# Fitting an antibody to RNA polymerase subunit M

A histidine, set in a loop between a phenylalanine and a cysteine, marks this site on DNA-directed RNA polymerase subunit M from the Terrabacteria group. The starting antibody Fv meets that loop mostly with its heavy chain (HC), and a neighboring strand mostly with its light chain (LC).

Target sequence, possibly one domain of the protein: MLKIFICPQCYNFRIVSRKPDATCFHCGSSLNKCNLEYIEYMNMSEEERISFKEDYKKRMKLYKDKLDHMLQDKPLNDRT

Starting design: VH: QITLKESGPTLVKPTQTLTLTCTVSGFSLTSDSVHWIRQPPGKALEWLGVIFINGKKDYNAAFMSRLTITKDNSKNQVVLTMNNMDPVDTATYYCARIDPSIMYFAYWGQGTLVTVSS VL: DIQMTQSPSSLSASVGDRVTITCKASQDIIEYLAWYQQKPGKAPKLLIYDASKRATGVPDRFSGSGYGTDFTFTISSLQPEDIATYFCQQQDEAPLTFGQGTKLEIK

Co-folded model of the target and the binder:
Amino acid sequence: MLKIFICPQCYNFRIVSRKPDATCFHCGSSLNKCNLEYIEYMNMSEEERISFKEDYKKRMKLYKDKLDHMLQDKPLNDRT
Amino acid sequence: QITLKESGPTLVKPTQTLTLTCTVSGFSLTSDSVHWIRQPPGKALEWLGVIFINGKKDYNAAFMSRLTITKDNSKNQVVLTMNNMDPVDTATYYCARIDPSIMYFAYWGQGTLVTVSS
Amino acid sequence: DIQMTQSPSSLSASVGDRVTITCKASQDIIEYLAWYQQKPGKAPKLLIYDASKRATGVPDRFSGSGYGTDFTFTISSLQPEDIATYFCQQQDEAPLTFGQGTKLEIK
């Protein structure tokens, strides 16, 4: 079954058929399954694909910013 | 302007270790990955492996036991090391970069011919 | 590993001819196929990516088609500067693999 994945670092699409743990050939990041069905993706124009990538990029930047805030609340110092 | 250039010895004796350096310009090794690909004379290109932005590697299983790829981000250098060279390893060795806008190899070094013979 | 098989191994054609080269993958690679041109002593030059898209600066006479396992590369009107070896390459899964090449000559 064909699935549409996107790189969370490079924001490039990838059609994946065999491996649930596909890797981006550009940066090596694990790819994320995106909210697009294969038929929907195949019917998208280049402009629509660019728009989807920009929206995804915005969402990922928000997620990364939230994660950075959470990590600064967790000190790594020793405790008795 | 993006460039890649391979350098290193052109003649290696059987059983010796080959070390090749890919020097890059026009992009950062902290934002792009570099692949090694070779071509034996008159034969198909063979993908050897990649070093990713974060330093992780992926090697072709056929070469994995004797292949090491490393990099120095500050020197803009990616280094290929291949142990136990054999005459069948005679090839032109390329380093290459994927164009992230299309996700295919659009940037290649000029290549360096390495001959393995007694 | 995915095997890429090209036909023919060599080809001789006249200027202005339509040239067709085929590439077959040993398993479904969807659209993840590239075509390269390589002249003697030079690195490969990317012509076609994603089976059918021309790379920047590549003349309109070069085209590609196919999906799944069977792919075709076409030069619509052969020019003298098109003398080269042409390779396909799959980019569906590692290890990345290449066809054995087709040597194109002008007669």
């Amino acid at each position: 079954m064909l699935k549409i994945f996107i790189c969370p670092q490079c924001y490039n699409f990838r059609i994946v058929s065999r491996k649930p743990d596909a890797t981006c050939f550009h940066c090596g990041s694990s790819l994320n399954k995106c909210n697009l069905e294969y038929i929907e993706y195949m019917n998208m124009s280049e402009e629509e694909r660019i728009s989807f990538k920009e929206d995804y990029k915005k969402r990922m930047k928000l997620y990364k910013d939230k994660l950075d805030h959470m990590l600064q609340d967790k000190p790594l110092n020793d405790r008795t | 302007q993006i460039t890649l250039k391979e350098s290193g010895p052109t003649l290696v004796k059987p059983t010796q270790t080959l070390t090749l350096t890919c020097t890059v310009s026009g992009f950062s090794l902290t934002s792009d990955s570099v692949h090694w690909i070779r071509q034996p004379p008159g034969k198909a290109l063979e993908w050897l492996g990649v070093i990713f932005i974060n330093g992780k590697k992926d090697y072709n299983a056929a070469f994995m036991s004797r292949l090491t790829i490393t990099k120095d981000n500050s020197k803009n250098q990616v280094v290929l090391t291949m142990n136990n060279m054999d005459p069948v390893d005679t090839a032109t060795y390329y380093c290459a970069r994927i164009d992230p806008s299309i996700m295919y190899f659009a940037y290649w070094g000029q290549g360096t011919l390495v001959t393995v013979s007694s | 590993d995915i095997q890429m098989t090209q036909s023919p191994s060599s080809l001789s054609a006249s200027v202005g001819d339509r040239v067709t080269i085929t590439c077959k993958a040993s398993q479904d690679i969807i659209e993840y196929l590239a075509w390269y041109q390589q002249k003697p002593g030079k690195a490969p030059k990317l012509l076609i990516y994603d089976a059918s898209k021309r790379a920047t600066g590549v003349p309109d006479r070069f085209s590609g088609s196919g999906y799944g396992t069977d792919f075709t590369f076409t030069i619509s009107s052969l020019q003298p500067e098109d003398i080269a070896t042409y390779f396909c390459q799959q980019q569906d899964e590692a290890p990345l693999t290449f066809g054995q090449g087709t040597k194109l000559e002008i007669k």

Numbering runs sequentially along each chain and follows no antibody scheme. All structures and binding effects described here are computed, with none measured at the bench. Each mutant is compared with the reference, the best design up to that point.

## 1. LC Tyr32 to Pro, LC Lys53 to Asn

This pair is predicted to weaken binding and is dropped. In the reference, LC Tyr32 lies against target Arg14 and Ile15 and hydrogen-bonds to the Ile15 backbone. LC Lys53 forms a salt bridge with target Glu46, though near the like-charged Arg49. The mutant cannot be placed reliably, and either lost side chain could be responsible.

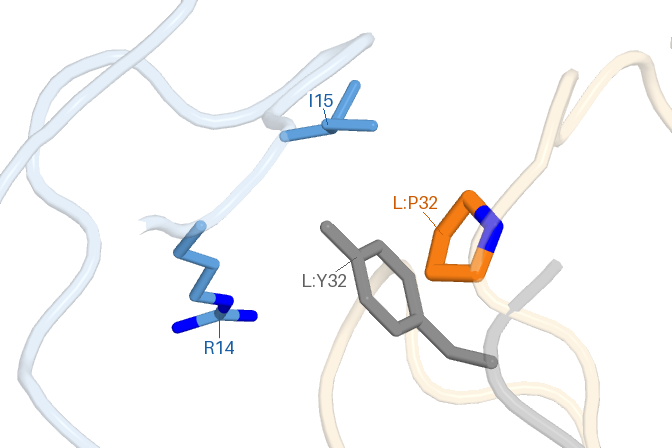
LC Tyr32 to Pro beside target Arg14 and Ile15, with the old side chain gray, the new one orange and target residues blue. Each close-up shows one of several predicted models, with close polar atoms joined by dashes; the text follows the consensus of the predictions, so the two can differ.

## 2. HC Lys57 to Leu, HC Met103 to Gln

The modelled interaction gets stronger, and both mutations enter the reference. HC position 57 makes no lasting target contact before or after. HC Gln103 keeps methionine's contact with target Asn12 but loses that with His26. An amide may suit the polar asparagine better, although the contacts do not explain the gain.

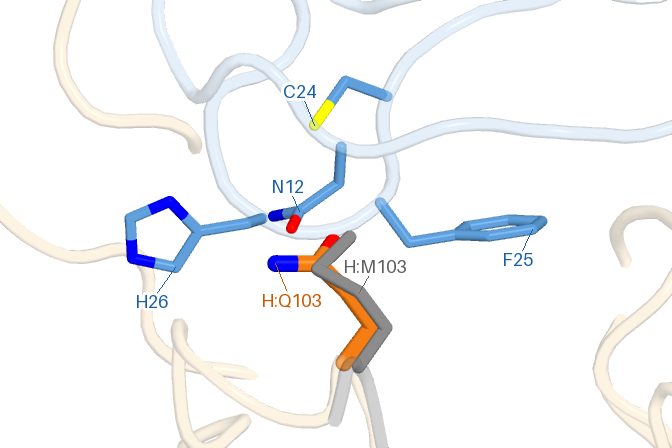
HC Met103 to Gln with target Asn12, Phe25 and His26.

## 3. LC Tyr32 to Trp

Tryptophan here is expected to hurt badly and is not kept. No dependable binding geometry emerges. The larger ring lacks tyrosine's hydroxyl, so it may crowd target Arg14 and Ile15 or forfeit the hydrogen bond to the strand's backbone.

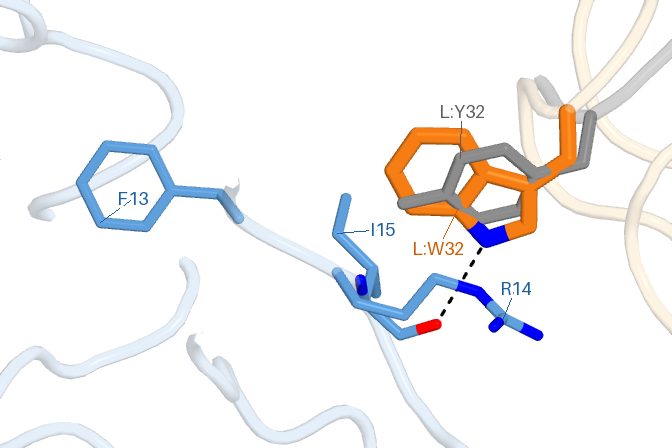
LC Tyr32 to Trp with target Phe13, Arg14 and Ile15.

## 4. HC Asp32 to His, HC Phe52 to Asp, HC Pro100 to Ser, LC Glu93 to Trp

This mutant is predicted to bind far more weakly, so the reference stands. All three original HC residues meet target His26, and HC Phe52 covers the loop from Phe25 to Gly28, whereas LC Glu93 only grazes the target. The mutant's placement is uncertain, but disturbing so many of the histidine's neighbors is a plausible cause.

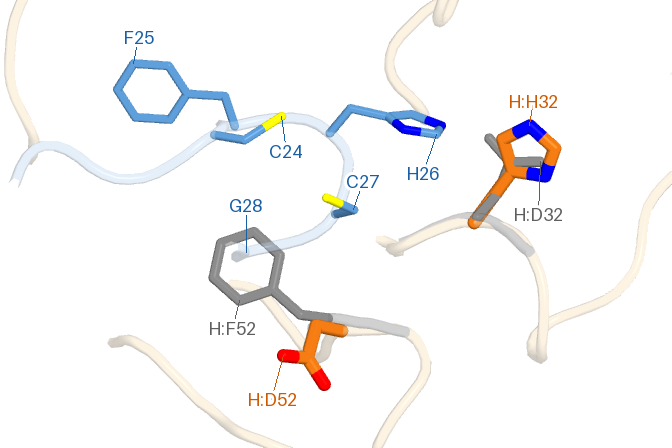
HC Phe52 to Asp and HC Asp32 to His, laid onto the earlier design's pose, with target Cys24 through Gly28.

## 5. HC Ser33 to Val, HC Ile53 to Pro, HC Gln103 to Asp, LC Gln91 to Tyr

Together these are predicted to weaken binding greatly, and none is retained. In the reference, HC Ser33 hydrogen-bonds to the target His26 backbone, HC Ile53 touches Cys27, HC Gln103 touches Asn12, and LC Gln91 meets Arg14 and Phe25. Valine removes a hydroxyl and tyrosine adds bulk, but without a credible complex the cause stays open.

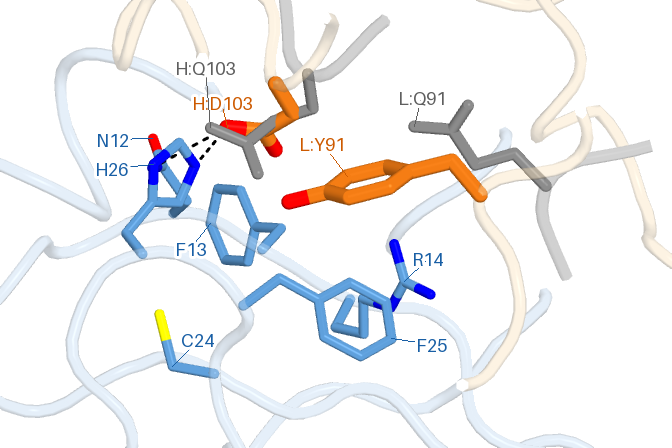
HC Gln103 to Asp and LC Gln91 to Tyr with target Asn12, Arg14, Phe25 and His26.

## 6. HC Pro100 to Val

The valine mutant is predicted to bind more tightly and becomes the reference. It preserves proline's backbone hydrogen bond to target Asn12 and its contact with His26, and also reaches Cys10. The branched, nonpolar side chain probably fills this spot better. Elsewhere, LC Glu93 gains contact with target Lys19, while LC Ile30 loses target Leu2.

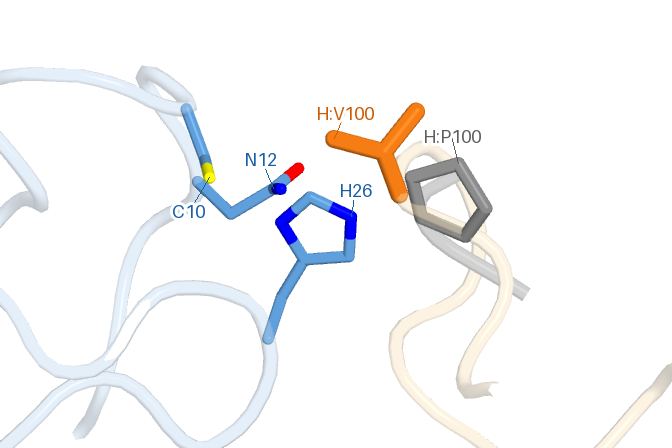
HC Pro100 to Val with target Cys10, Asn12 and His26.

## 7. HC Ile53 to His, HC Val100 to Pro

The modelled interaction gets weaker, leaving the reference unchanged. HC His53 touches target Cys27 as isoleucine does, but HC Pro100 gives up Cys10, and HC Phe52 loses target Phe25. Mutant 6 isolates the proline–valine exchange, which makes this reversal the likelier cause.

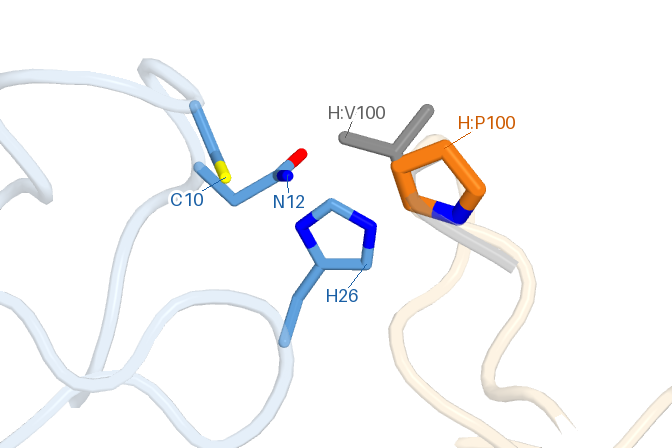
HC Val100 to Pro with target Cys10, Asn12 and His26.

## 8. HC Phe52 to Met

This mutant is expected to be a much weaker binder and is set aside. The phenyl ring rests across target Phe25, His26, Cys27 and Gly28, while methionine yields no trustworthy arrangement. A flexible chain seems a poor substitute for a flat surface against this loop.

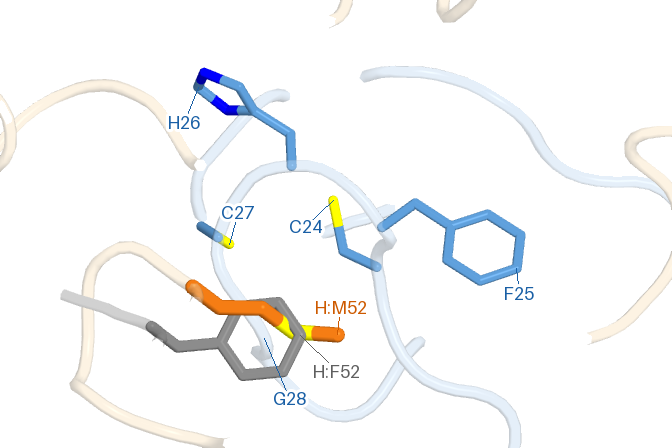
HC Phe52 to Met with target Cys24 through Gly28.

## 9. HC Phe52 to Leu

Leucine is predicted to weaken binding sharply, so phenylalanine stays. The antibody again has no well-defined position on the target. Hydrophobicity alone appears insufficient, perhaps because leucine cannot span target Phe25 to Gly28 as a ring does.

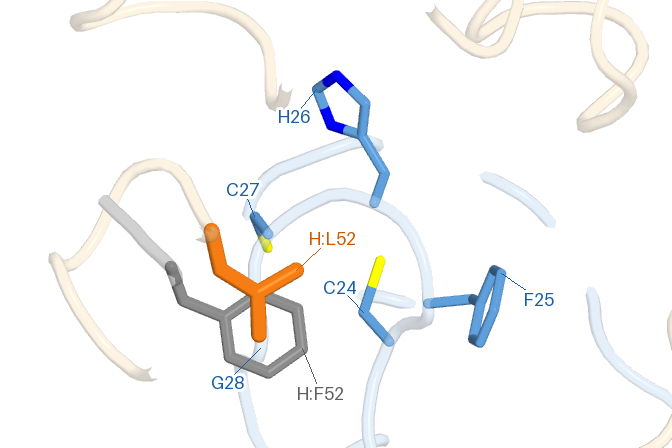
HC Phe52 to Leu with target Cys24 through Gly28.

## 10. HC Phe52 to Tyr, HC Ile53 to Pro, HC Gln103 to Asn, LC Gln91 to Ala

The combination is predicted to bind much more weakly and is discarded. HC Tyr52 still covers target His26 to Gly28, HC Pro53 still meets Cys27, and LC Ala91 keeps its backbone hydrogen bond to Arg14. However, HC Tyr52 and LC Ala91 both lose target Phe25, and the shorter HC Asn103 scarcely reaches Asn12. These small losses may add up.

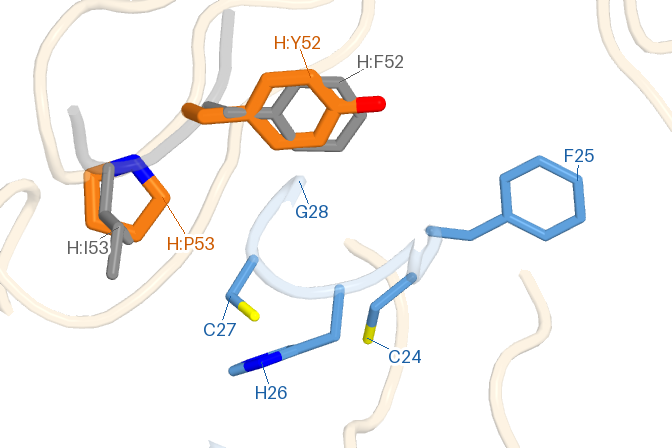
HC Phe52 to Tyr and HC Ile53 to Pro with target Cys24 through Gly28.

## 11. HC Ser33 to Val, HC Gln103 to Arg, LC Gln91 to Tyr, LC Asp92 to Asn

These mutations are expected to hurt severely and go no further. Neutralizing LC Asp92 removes the charge behind its salt bridge with target Arg18, while HC Arg103 and LC Tyr91 add bulk where the glutamines meet target Asn12 and Phe25. The complex is too uncertain to show which change matters.

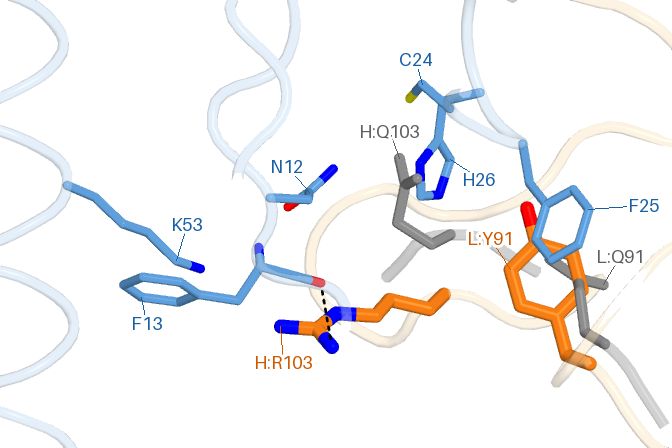
HC Gln103 to Arg and LC Gln91 to Tyr with target Asn12, Phe13, Phe25 and His26.

## 12. HC Ser101 to Met, LC Asp28 to Gly

Predicted binding is essentially unchanged, and the reference stays. Either residue at HC position 101 only brushes target Asn12. LC Gly28 loses the backbone hydrogen bond that aspartate makes to target Arg18, suggesting that this bond contributes little.

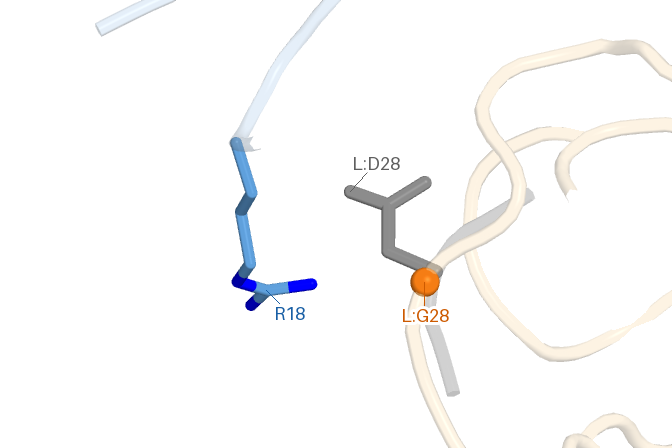
LC Asp28 to Gly with target Arg18.

## 13. HC Ile98 to Glu, HC Ser101 to Ala

The modelled interaction gets far weaker, and neither mutation is kept. HC Ile98 nestles against target Phe25 and His26, whereas HC Ser101 is peripheral. The mutant has no reliable placement, but burying a carboxylate beside the phenyl ring is the more plausible penalty.

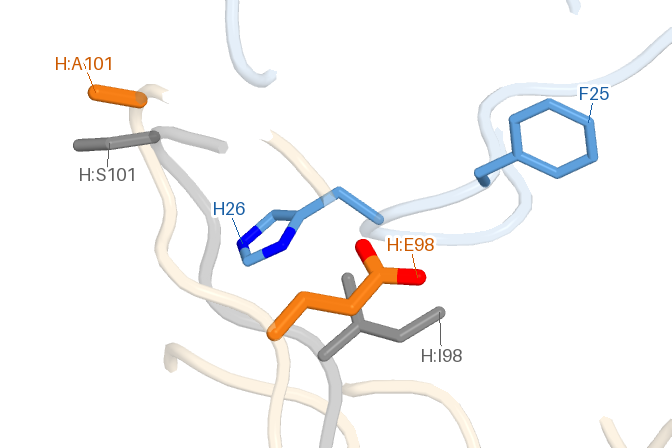
HC Ile98 to Glu and HC Ser101 to Ala with target Phe25 and His26.

## 14. HC Asp32 to Thr

Threonine is predicted to weaken binding greatly, so aspartate remains. The new side chain still touches target His26, but the hydrogen bond is gone. The imidazole apparently needs a well-placed acceptor, which the carboxylate supplies.

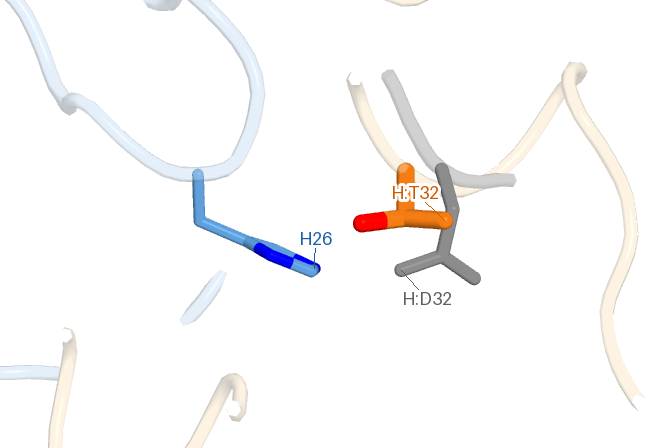
HC Asp32 to Thr with target His26.

## 15. HC Phe52 to Trp

Tryptophan is expected to help and joins the reference. It covers target His26, Cys27 and Gly28 but leaves Phe25, which also loses HC Ile98 and gains HC Gln103 and LC Tyr32. LC Asp92 acquires a salt bridge with target Arg14. HC Ser33 loses its hydrogen bond to the loop, and HC Ile53 its close contact with target Cys27. The broad indole may suit the loop, though the wider rearrangement could matter as much.

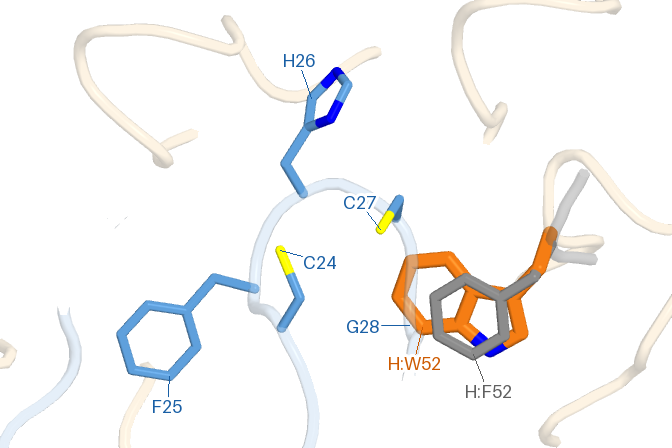
HC Phe52 to Trp with target Cys24 through Gly28.

## 16. HC Ser33 to Gly, HC Ile53 to His, HC Ser101 to Asn, LC Glu31 to Ile

This set is predicted to strengthen binding, and all four are carried forward. HC His53 restores close contact with target Cys27, while HC Gly33 gives up serine's faint touch on the loop. HC position 101 still lacks a lasting contact, and LC position 31 still only skims target Ile15. Elsewhere, HC Lys56 now hydrogen-bonds to the target Gly28 backbone, and target Lys19 gains a salt bridge with LC Asp92 and contact with LC Glu93. No single mutation can take the credit.

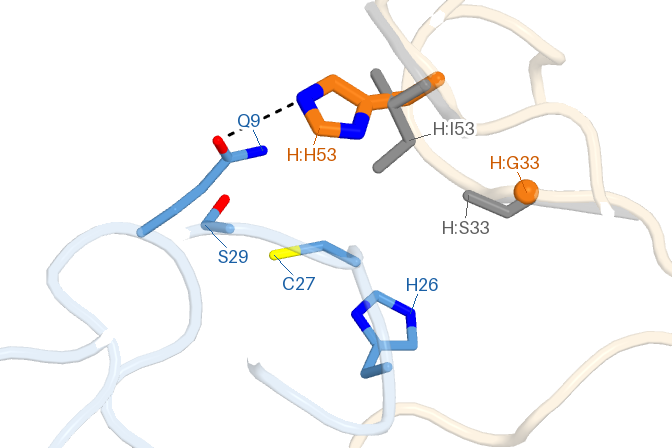
HC Ile53 to His and HC Ser33 to Gly with target Gln9, His26, Cys27 and Ser29.

## What the target wants from a binder

Mutant 16 is the best design overall. It is expected to be a far stronger binder than the starting antibody, although confidence in its modelled interface is moderate.

Final design: VH: QITLKESGPTLVKPTQTLTLTCTVSGFSLTSDGVHWIRQPPGKALEWLGVIWHNGKLDYNAAFMSRLTITKDNSKNQVVLTMNNMDPVDTATYYCARIDVNIQYFAYWGQGTLVTVSS VL: DIQMTQSPSSLSASVGDRVTITCKASQDIIIYLAWYQQKPGKAPKLLIYDASKRATGVPDRFSGSGYGTDFTFTISSLQPEDIATYFCQQQDEAPLTFGQGTKLEIK

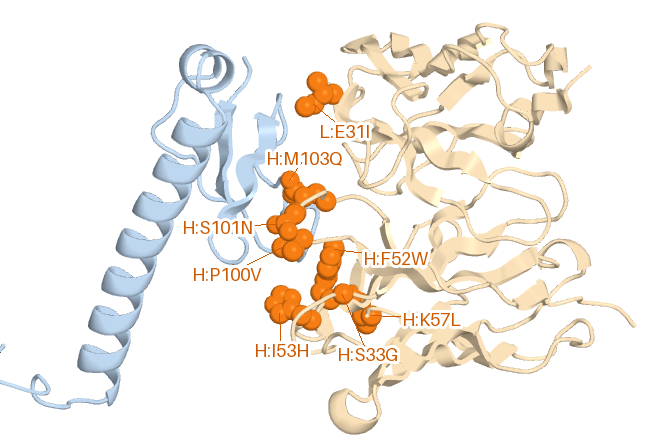
The whole final complex, with the target pale blue, the binder pale orange and side chains that differ from the start as orange spheres.

The predictions favor surrounding target His26 with a hydrogen-bonding carboxylate at HC Asp32, branched nonpolar side chains at HC Ile98 and HC Val100, and a broad aromatic ring at HC position 52, preferably tryptophan. Along the strand they favor LC Tyr32, bonded to the target Ile15 backbone. With support only from combined mutations, they also favor glutamines at HC position 103 and LC position 91 beside target Phe25, and acidic LC Asp92 and LC Glu93 facing the target's basic Arg14 and Lys19.

The clearest choices to avoid, by these predictions, are methionine or leucine at HC position 52, threonine at HC position 32 and tryptophan at LC position 32. Proline at LC position 32 and a negative charge at HC position 98 are probably unfavorable too.